# Side-chain preferences of a nanobody designed against the NrdR ATP-cone domain

The binder covers a largely helical surface on the ATP-cone domain of NrdR, a transcriptional repressor from Coxiella burnetii. Aliphatic and aromatic side chains lie there alongside lysine and arginine. All structures and outcomes described here are computed, and no affinity has been measured.

Target sequence: PRIIKRDGRRSAFDEEKLRAGLLKALEKRPISTEQIETAVQRIIHKLRARGECEVSSQWLGELVMDELRALDEVAYVRFASVYRSFQDINA

Starting nanobody: QVQLVESGGGLVQAGGSLTLSCVASGRIYSSLAMGWFRQAPGKEREFVAAIMFLLDLTNYADSVKGRFTISRDDAKNTVYLQMNSLKPEETAVYYCAALGPGGRGIGVEDMAYWGQGTQVTVSS

Predicted structure:
């Protein structure tokens, strides 16, 4: 599917970019690469189950936040705060 | 431990373009975002642009939207700022910055790591 960004731009979903971003967000956390891969596959499953050819980056970002919270609350709290700074393009 | 090195500054005519680069080295493990700030003589350091590593989300100051583009190359640990249609009032020292471990936003107060700055001078 395509990802519609807040500025209206579109890009293809990139599984490797998602995996790399999660690895960076969890880099010093006690989370195994197997746990990260499981989270990536759950995100992909939910993306496919939605059945749409285009989804918003907001919706995808919320999925990432949900999975990150399940993996490590410390990383989640910080990620969520920073992420919100990018959701308000007009702020 | 973290070192940020800016490059690409210089003298350019109004309306011209310039690309700034910022190479990060050292321990930026917990940094989720990097940004560009600028400080003109006699003014406070101000936000220009930021990029979040996951999903490559971007945010820009209103004064530069549509003219500046922030991007990154993960393999090189490098963040870029493409500056087009430059104006004389954009003459400033441009600083690369990275979010610190406790940073929760993208303002000056949230950044723990700063480069030395690179001078951009836009002549009329």
């Amino acid at each position: 599917p395509r990802i519609i960004k807040r500025d209206g731009r579109r890009s293809a979903f990139d599984e490797e970019k998602l995996r790399a971003g999660l690895l960076k967000a969890l880099e010093k956390r006690p989370i195994s690469t197997e746990q990260i891969e499981t989270a990536v596959q759950r995100i992909i499953h939910k993306l496919r189950a939605r059945g749409e050819c285009e989804v918003s980056s907001q919706w995808l970002g919320e999925l990432v936040m949900d999975e990150l919270r399940a993996l490590d609350e410390v990383a989640y709290v910080r990620f969520a705060s920073v992420y919100r700074s990018f959701q308000d393009i007009n702020a | 431990q973290v070192q940020l090195v800016e490059s690409g500054g210089g003298l350019v005519q109004a309306g011209g373009s310039l690309t700034l680069s910022c190479v990060a080295s050292g321990r930026i493990y917990s940094s989720l975002a990097m940004g560009w700030f600028r400080q003109a003589p006699g003014k406070e350091r101000e936000f220009v642009a930021a990029i979040m590593f996951l999903l490559d989300l971007t945010n820009y100051a209103d004064s530069v939207k549509g003219r500046f583009t922030i991007s990154r190359d993960d393999a090189k640990n490098t963040v870029y700022l493409q500056m087009n249609s430059l104006k004389p009032e954009e003459t400033a020292v441009y600083y690369c910055a990275a979010l610190g471990p406790g940073g929760r936003g993208i303002g000056v107060e949230d950044m723990a790591y700063w480069g030395q700055g690179t001078q951009v001078t836009v002549s009329s």

Residues are numbered sequentially along each chain, without an antibody numbering scheme. Each round mutates the best design so far, the incumbent, and is judged against it. Mutations always belong to the binder.

## 1. Asp56Lys+Gly100Leu

In CDR2, Asp56 forms a salt bridge with target Lys17, while the backbone of Gly100 in CDR3 hydrogen-bonds to target Arg78. In the prediction, Asp56Lys+Gly100Leu seems to diminish affinity greatly. No reliable pose emerges. Placing lysine opposite lysine plausibly turns attraction into repulsion, but the two mutations cannot be separated.

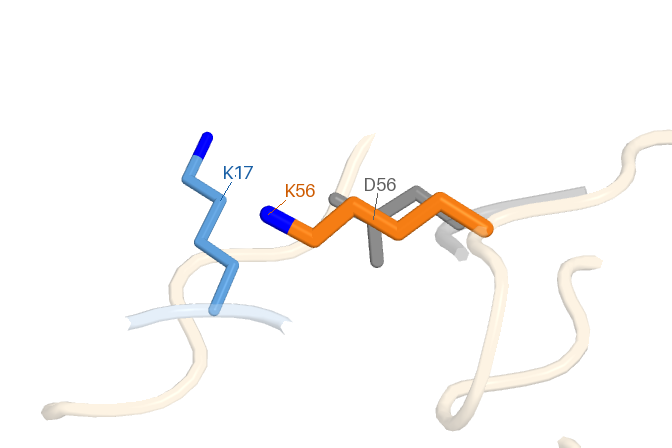
Asp56Lys beside target Lys17, with the old side chain in gray, the new one in orange and target residues in blue. Each close-up shows one of several predicted models, with close polar atoms joined by dashes; the discussion ignores those that don't recur across predictions.

## 2. Ala33Tyr

Ala33 in CDR1 rests against target Phe86. Following Ala33Tyr, the modelled complex shows impaired binding. Tyrosine still touches Phe86, but binder Asn59 loses its hydrogen bond to the backbone of target Ser85, suggesting that the ring crowds this corner.

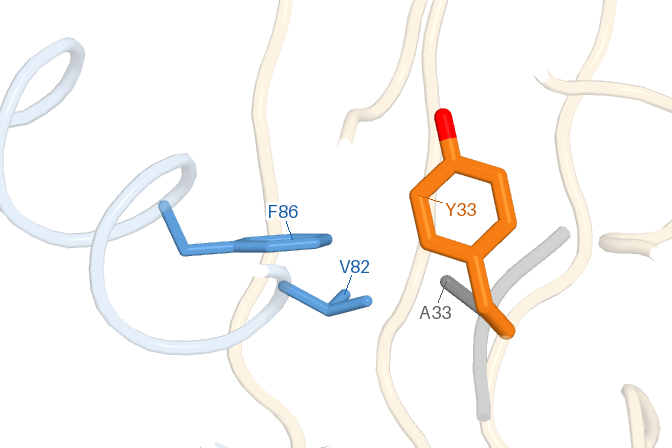
Ala33Tyr with target Val82 and Phe86.

## 3. Met52Leu+Gly100Ser

Met52 in CDR2 lies against target Phe79, Tyr83 and Phe86, and Gly100 bonds to target Arg78. Met52Leu+Gly100Ser is predicted to make the nanobody bind no differently, and the incumbent stays. Leucine reaches the same rings, so it appears an adequate hydrophobic substitute. Ser100 has no persistent partner, and binder Ala33 leaves Phe86, at little apparent net cost.

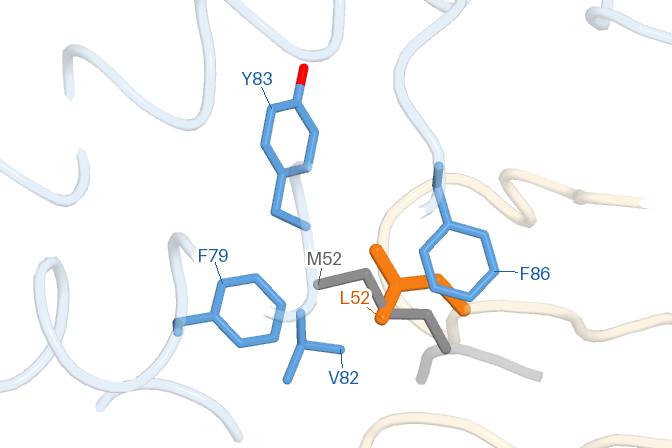
Met52Leu among target Phe79, Val82, Tyr83 and Phe86.

## 4. Leu32Tyr+Leu54Lys

Leu32 in CDR1 contacts target Ala25, Phe79 and Val82, while Leu54 in CDR2 contacts target Gly21, Val64 and Phe79. As far as predicted binding goes, Leu32Tyr+Leu54Lys is strongly detrimental. The complex cannot be placed with confidence. Burying a charge at position 54 could be costly, as could the added bulk at 32.

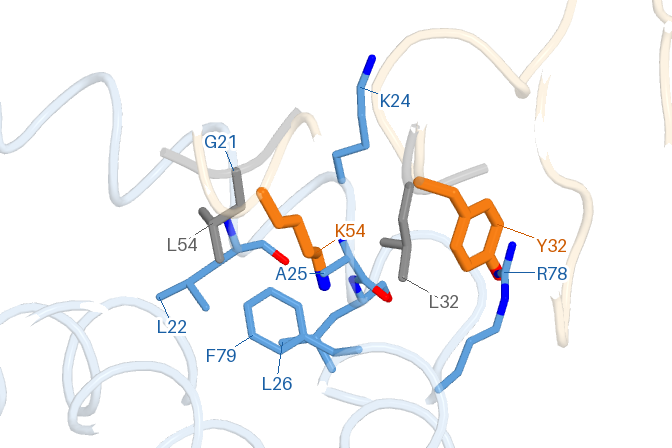
Leu32Tyr+Leu54Lys laid onto the incumbent's pose, near target Gly21, Ala25 and Phe79.

## 5. Leu99Lys+Gly100Val

Leu99 in CDR3 touches target Val82, next to Gly100 and its bond to target Arg78. Leu99Lys+Gly100Val seems to leave computed affinity intact and is not retained. Lysine still meets Val82, presumably through its hydrocarbon stem, while Val100 makes no lasting contact. The pose shifts, and gains may offset losses: binder Arg104, for example, trades a backbone hydrogen bond with target Ser81 for one with Ser85.

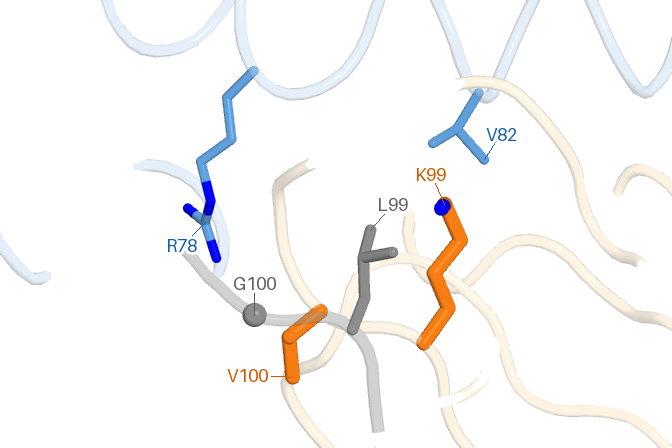
Leu99Lys+Gly100Val with target Arg78 and Val82.

## 6. Leu54Met

Leu54 occupies the hydrophobic site formed by target Gly21, Val64 and Phe79. Following Leu54Met, the complex shows improved binding in the model, and this variant becomes the incumbent. Methionine keeps those partners and also reaches target Leu18 and Leu22. Its longer, unbranched chain probably fills the site more completely. Nearby, binder Asp56 gains a backbone hydrogen bond to target Arg9.

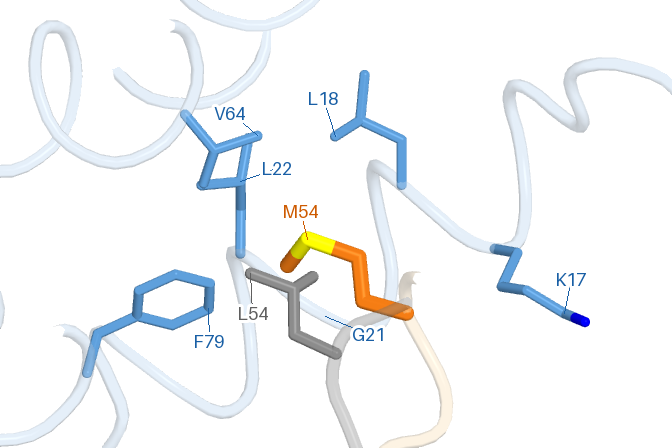
Leu54Met among target Leu18, Gly21, Leu22, Val64 and Phe79.

## 7. Met54Tyr

Met54 now contacts target Leu18, Gly21, Leu22, Val64 and Phe79. Met54Tyr makes the nanobody bind much worse, according to the prediction. Tyrosine touches target Lys17, Leu18 and Val64 but misses Gly21, Leu22 and Phe79, and the Asp56 bond to target Arg9 disappears. A rigid ring apparently cannot follow the path of methionine.

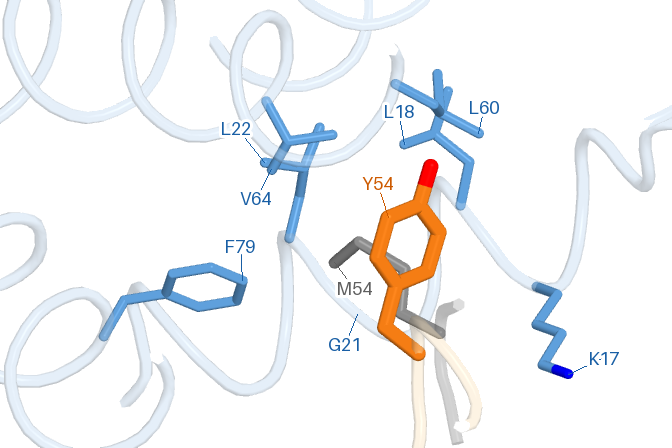
Met54Tyr with target Lys17, Leu18, Gly21, Leu22, Val64 and Phe79.

## 8. Met52Val

Met52 spans the rings of target Phe79, Tyr83 and Phe86. For modelled binding, Met52Val is severely detrimental, leaving no dependable pose. Since leucine was tolerated in round 3, hydrophobicity alone seems insufficient. Valine, shorter and branched next to the backbone, may fail to reach the rings.

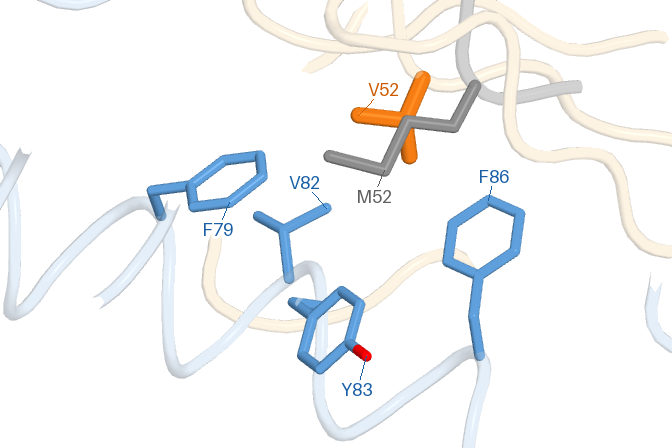
Met52Val with target Phe79, Val82, Tyr83 and Phe86.

## 9. Met54Ser

Met54 extends between target Gly21 and Phe79 toward Leu18, Leu22 and Val64. Met54Ser seems to diminish predicted affinity sharply. Serine only grazes Gly21 and Phe79, and backbone hydrogen bonds from binder Asp56 and Arg104 to target Arg9 and Val82 are lost. A small polar residue probably leaves the hydrophobic site unfilled.

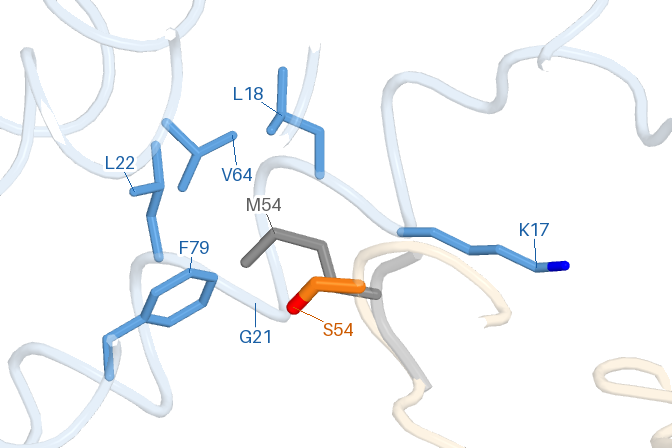
Met54Ser with target Leu18, Gly21, Leu22, Val64 and Phe79.

## 10. Leu32Glu+Asn59Gln

In the incumbent, Leu32 touches target Lys24, Ala25 and Phe79. Asn59 in CDR2 bonds to the backbone of target Ser85 and leans on Phe86. Following Leu32Glu+Asn59Gln, the computed complex shows improved binding, and both mutations are carried forward. Glutamate stays against Lys24 and forms a salt bridge with target Arg78, while glutamine preserves the contacts of asparagine. Charge complementarity is the likeliest explanation, although neither mutation is tested alone.

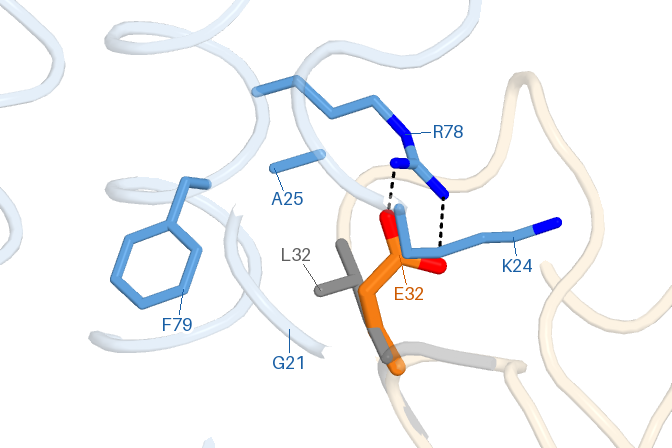
Leu32Glu with target Lys24, Ala25, Arg78 and Phe79.

## 11. Gln59Met

Gln59 bonds to the backbone of target Ser85 and rests on Phe86. Gln59Met is expected to make the nanobody bind far worse. Methionine keeps the Phe86 contact but has no amide to bond with Ser85. Backbone bonds from binder Asp56 to target Arg9, and from Gly100 and Gly103 to target Arg78, also vanish, so the amide may help seat the whole binder.

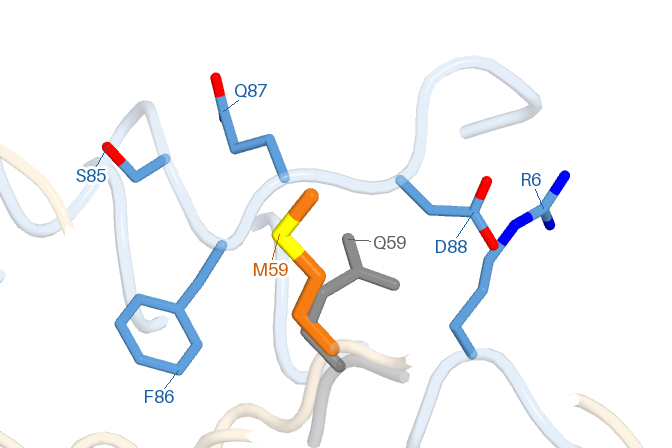
Gln59Met beside target Ser85, Phe86 and Gln87.

## 12. Tyr29Leu+Leu57Pro

Tyr29 in CDR1 has no consistent partner, whereas Leu57 in CDR2 lies on target Tyr83 and Phe86. As far as predicted binding goes, Tyr29Leu+Leu57Pro is beneficial, yielding a new incumbent. The backbone of Leu29 hydrogen-bonds to target Lys24, and proline retains both aromatic partners. Binder Glu32, Met52 and Phe53 gain contact with target Ala25, Val82 and Lys24, respectively. Proline may stiffen CDR2, or leucine may let CDR1 settle closer.

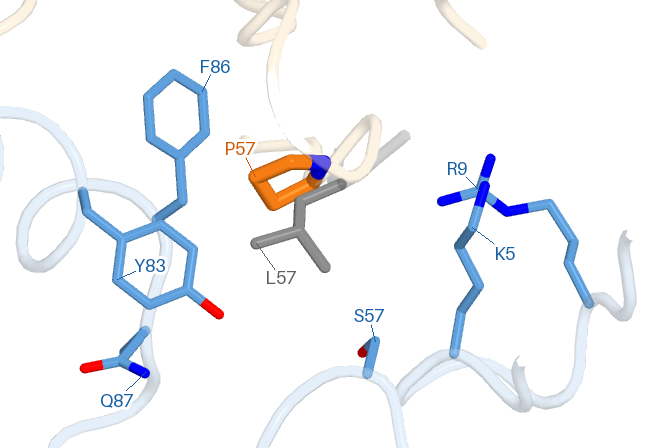
Leu57Pro with target Tyr83 and Phe86.

## 13. Glu32Gln+Met52Arg

Glu32 pairs with target Arg78 and touches Lys24 and Ala25, while Met52 nestles among target Phe79, Val82, Tyr83 and Phe86. In the calculation, Glu32Gln+Met52Arg seems to diminish affinity drastically. No credible pose is found. The pair removes a salt-bridging charge and puts a positive one into a hydrophobic cluster, and either could be responsible.

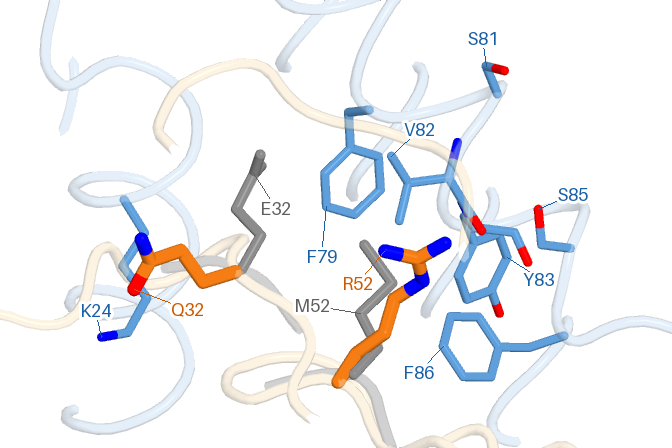
Glu32Gln+Met52Arg laid onto the incumbent's pose, near target Lys24, Phe79, Tyr83 and Phe86.

## 14. Ser31Met+Leu99Val

Ser31 in CDR1 brushes target Lys24, and Leu99 contacts target Val82. Following Ser31Met+Leu99Val, the modelled complex shows greatly impaired binding. Methionine likewise only brushes Lys24, and valine scarcely reaches Val82. Binder Gly103 and Arg104 lose backbone bonds to target Arg78 and Ser81. Position 99 may need length, which lysine supplied in round 5, though Met31 could share the blame.

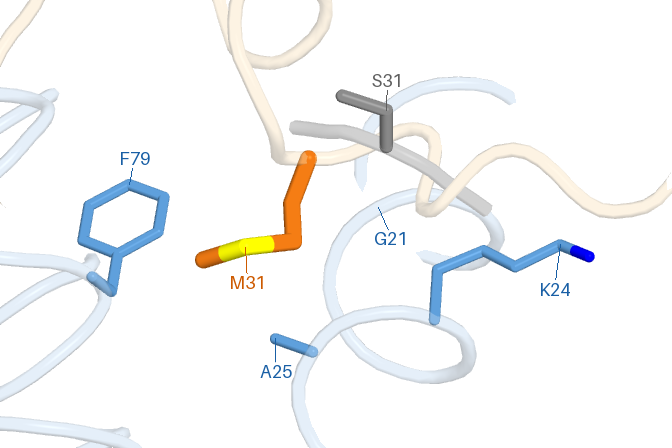
Ser31Met near target Lys24 and Ala25, with the old binder laid onto the new pose.

## 15. Phe53Trp+Pro101Glu

Phe53 in CDR2 covers target Lys17, Ala20, Gly21 and Lys24, and the backbone of Pro101 in CDR3 bonds to target Arg78. Phe53Trp+Pro101Glu makes the nanobody bind worse in the prediction. Glutamate keeps that bond and adds a salt bridge to target Lys28, but tryptophan misses Gly21, and binder Glu32 leaves target Ala25. A poorer ring fit or the loss of proline's rigidity may outweigh the new ion pair.

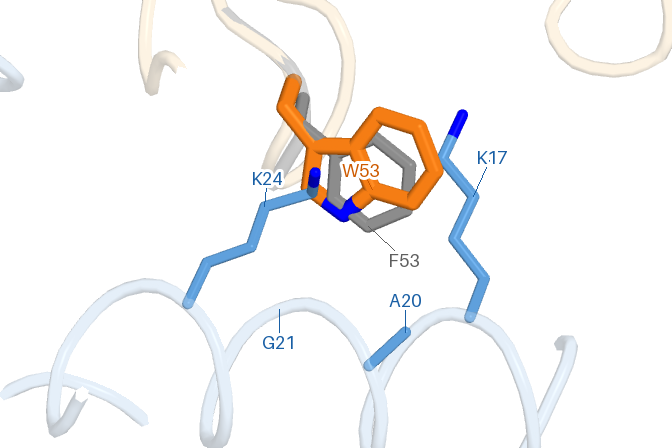
Phe53Trp over target Lys17, Ala20, Gly21 and Lys24.

## 16. Phe53Leu

The Phe53 ring lies over target Ala20 and Gly21, between Lys17 and Lys24. For computed binding, Phe53Leu is highly detrimental. Leucine makes only a glancing contact with Lys17, while binder Leu29 loses its bond to Lys24 and Glu32 its contact with target Ala25. The small target residues probably leave a flat patch that a ring covers better than a branched chain.

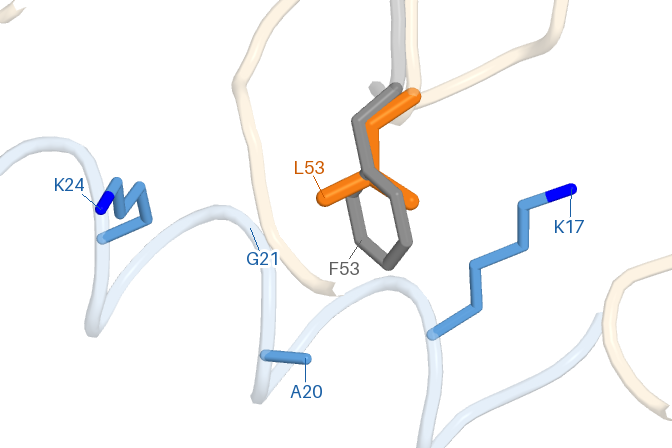
Phe53Leu with target Lys17, Ala20, Gly21 and Lys24.

## 17. Leu29Phe+Leu55Tyr

Leu29 bonds through its backbone to target Lys24, and Leu55 in CDR2 contacts target Leu60 and Tyr83. Leu29Phe+Leu55Tyr seems to diminish expected affinity substantially. Phe29, like the original tyrosine, finds no stable partner. Tyr55 keeps Leu60 but exchanges Tyr83 for target Ile3, and neighboring contacts rearrange. Either ring may disturb the seating of its loop.

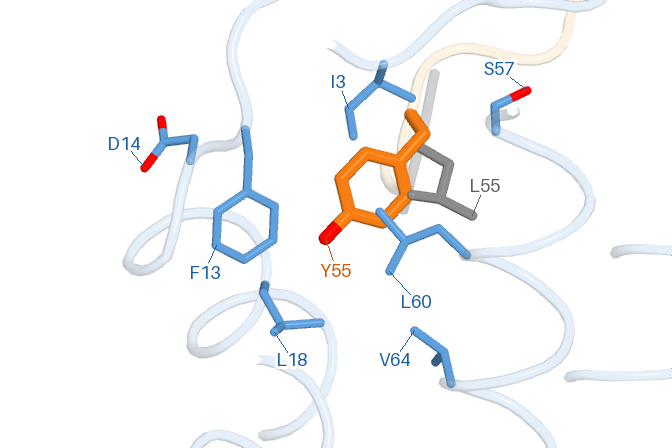
Leu55Tyr with target Ile3, Leu18, Leu60 and Val64.

## 18. Leu55Ile+Gly103Asn

Leu55 sits against target Leu60 and Tyr83, while the backbone of Gly103 in CDR3 bonds to target Arg78. Following Leu55Ile+Gly103Asn, the complex shows severely impaired predicted binding. With no trustworthy pose, contacts offer no explanation. Isoleucine's branching may fit poorly, or the loop may need glycine's conformational freedom.

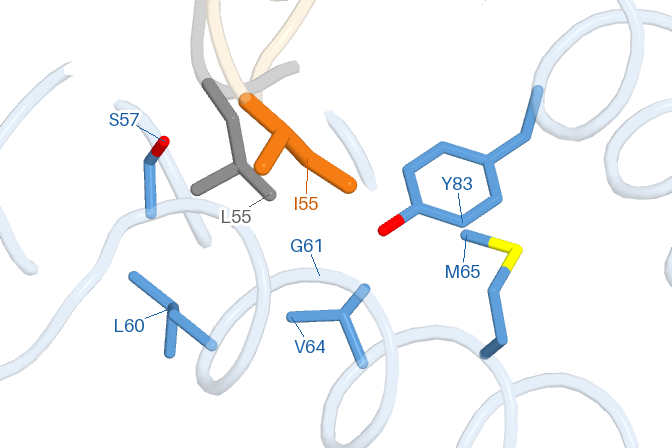
Leu55Ile with target Leu60, Gly61, Val64 and Tyr83.

## 19. Phe53Ala

Phe53 runs along the target helix, touching Lys17, Ala20, Gly21 and Lys24. Phe53Ala is predicted to make the nanobody bind much worse. Alanine only skims the lysines, and binder Glu32 and Met54 lose contact with target Ala25 and Leu18. As with leucine, removing the ring appears to unsettle its neighbors too.

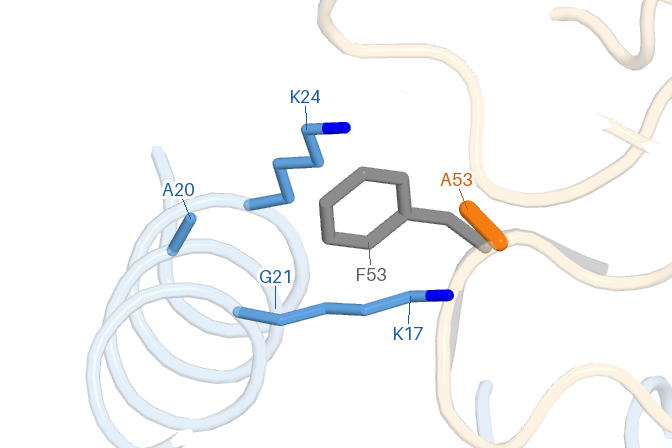
Phe53Ala with target Lys17, Ala20, Gly21 and Lys24.

## The resulting design

The best design is the incumbent from round 12, carrying Tyr29Leu+Leu32Glu+Leu54Met+Leu57Pro+Asn59Gln. Its modelled interface is confident, and it is predicted to bind far better than the starting nanobody.

Final sequence: QVQLVESGGGLVQAGGSLTLSCVASGRILSSEAMGWFRQAPGKEREFVAAIMFMLDPTQYADSVKGRFTISRDDAKNTVYLQMNSLKPEETAVYYCAALGPGGRGIGVEDMAYWGQGTQVTVSS

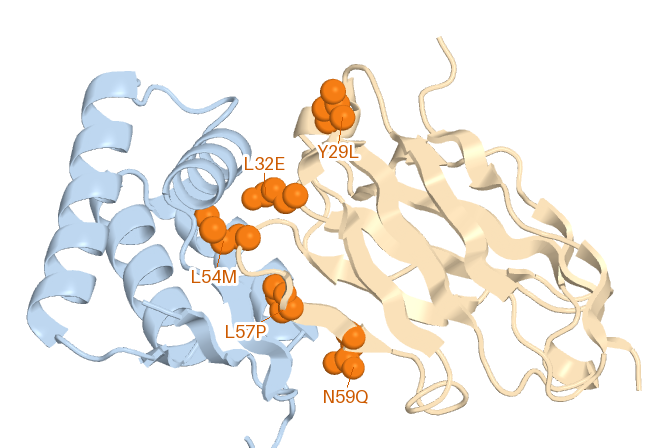
The whole final complex, with the target in pale blue, the binder in pale orange and side chains that differ from the start as orange spheres.

## What the target wants from a binder

The predictions favor a closely fitted hydrophobic center in CDR2. Binder position 54 does best with flexible methionine, reaching target Leu18 and Leu22. Position 53 prefers phenylalanine over target Ala20 and Gly21, and position 52 needs the reach of methionine or leucine to meet target Phe79, Tyr83 and Phe86. Leu55 and Pro57 complete this surface, though the evidence for each comes from paired mutations.

Around that center, the models favor an amide at position 59 for the backbone of target Ser85. Acidic Glu32 facing target Arg78, and Asp56 facing target Lys5 and Lys17, also appear suitable, as does leucine at 29, but none is isolated. CDR3 bonds mainly through its backbone. It tolerates some change at 100 and may need a long side chain at 99.

The clearest changes to avoid are shortening 52 to valine, removing the ring at 53, placing tyrosine or serine at 54, enlarging 33 to tyrosine and replacing the amide at 59 with methionine. Positive charge at 52, 54 or 56 is also suspect, appearing only in paired mutations with much weaker predicted binding.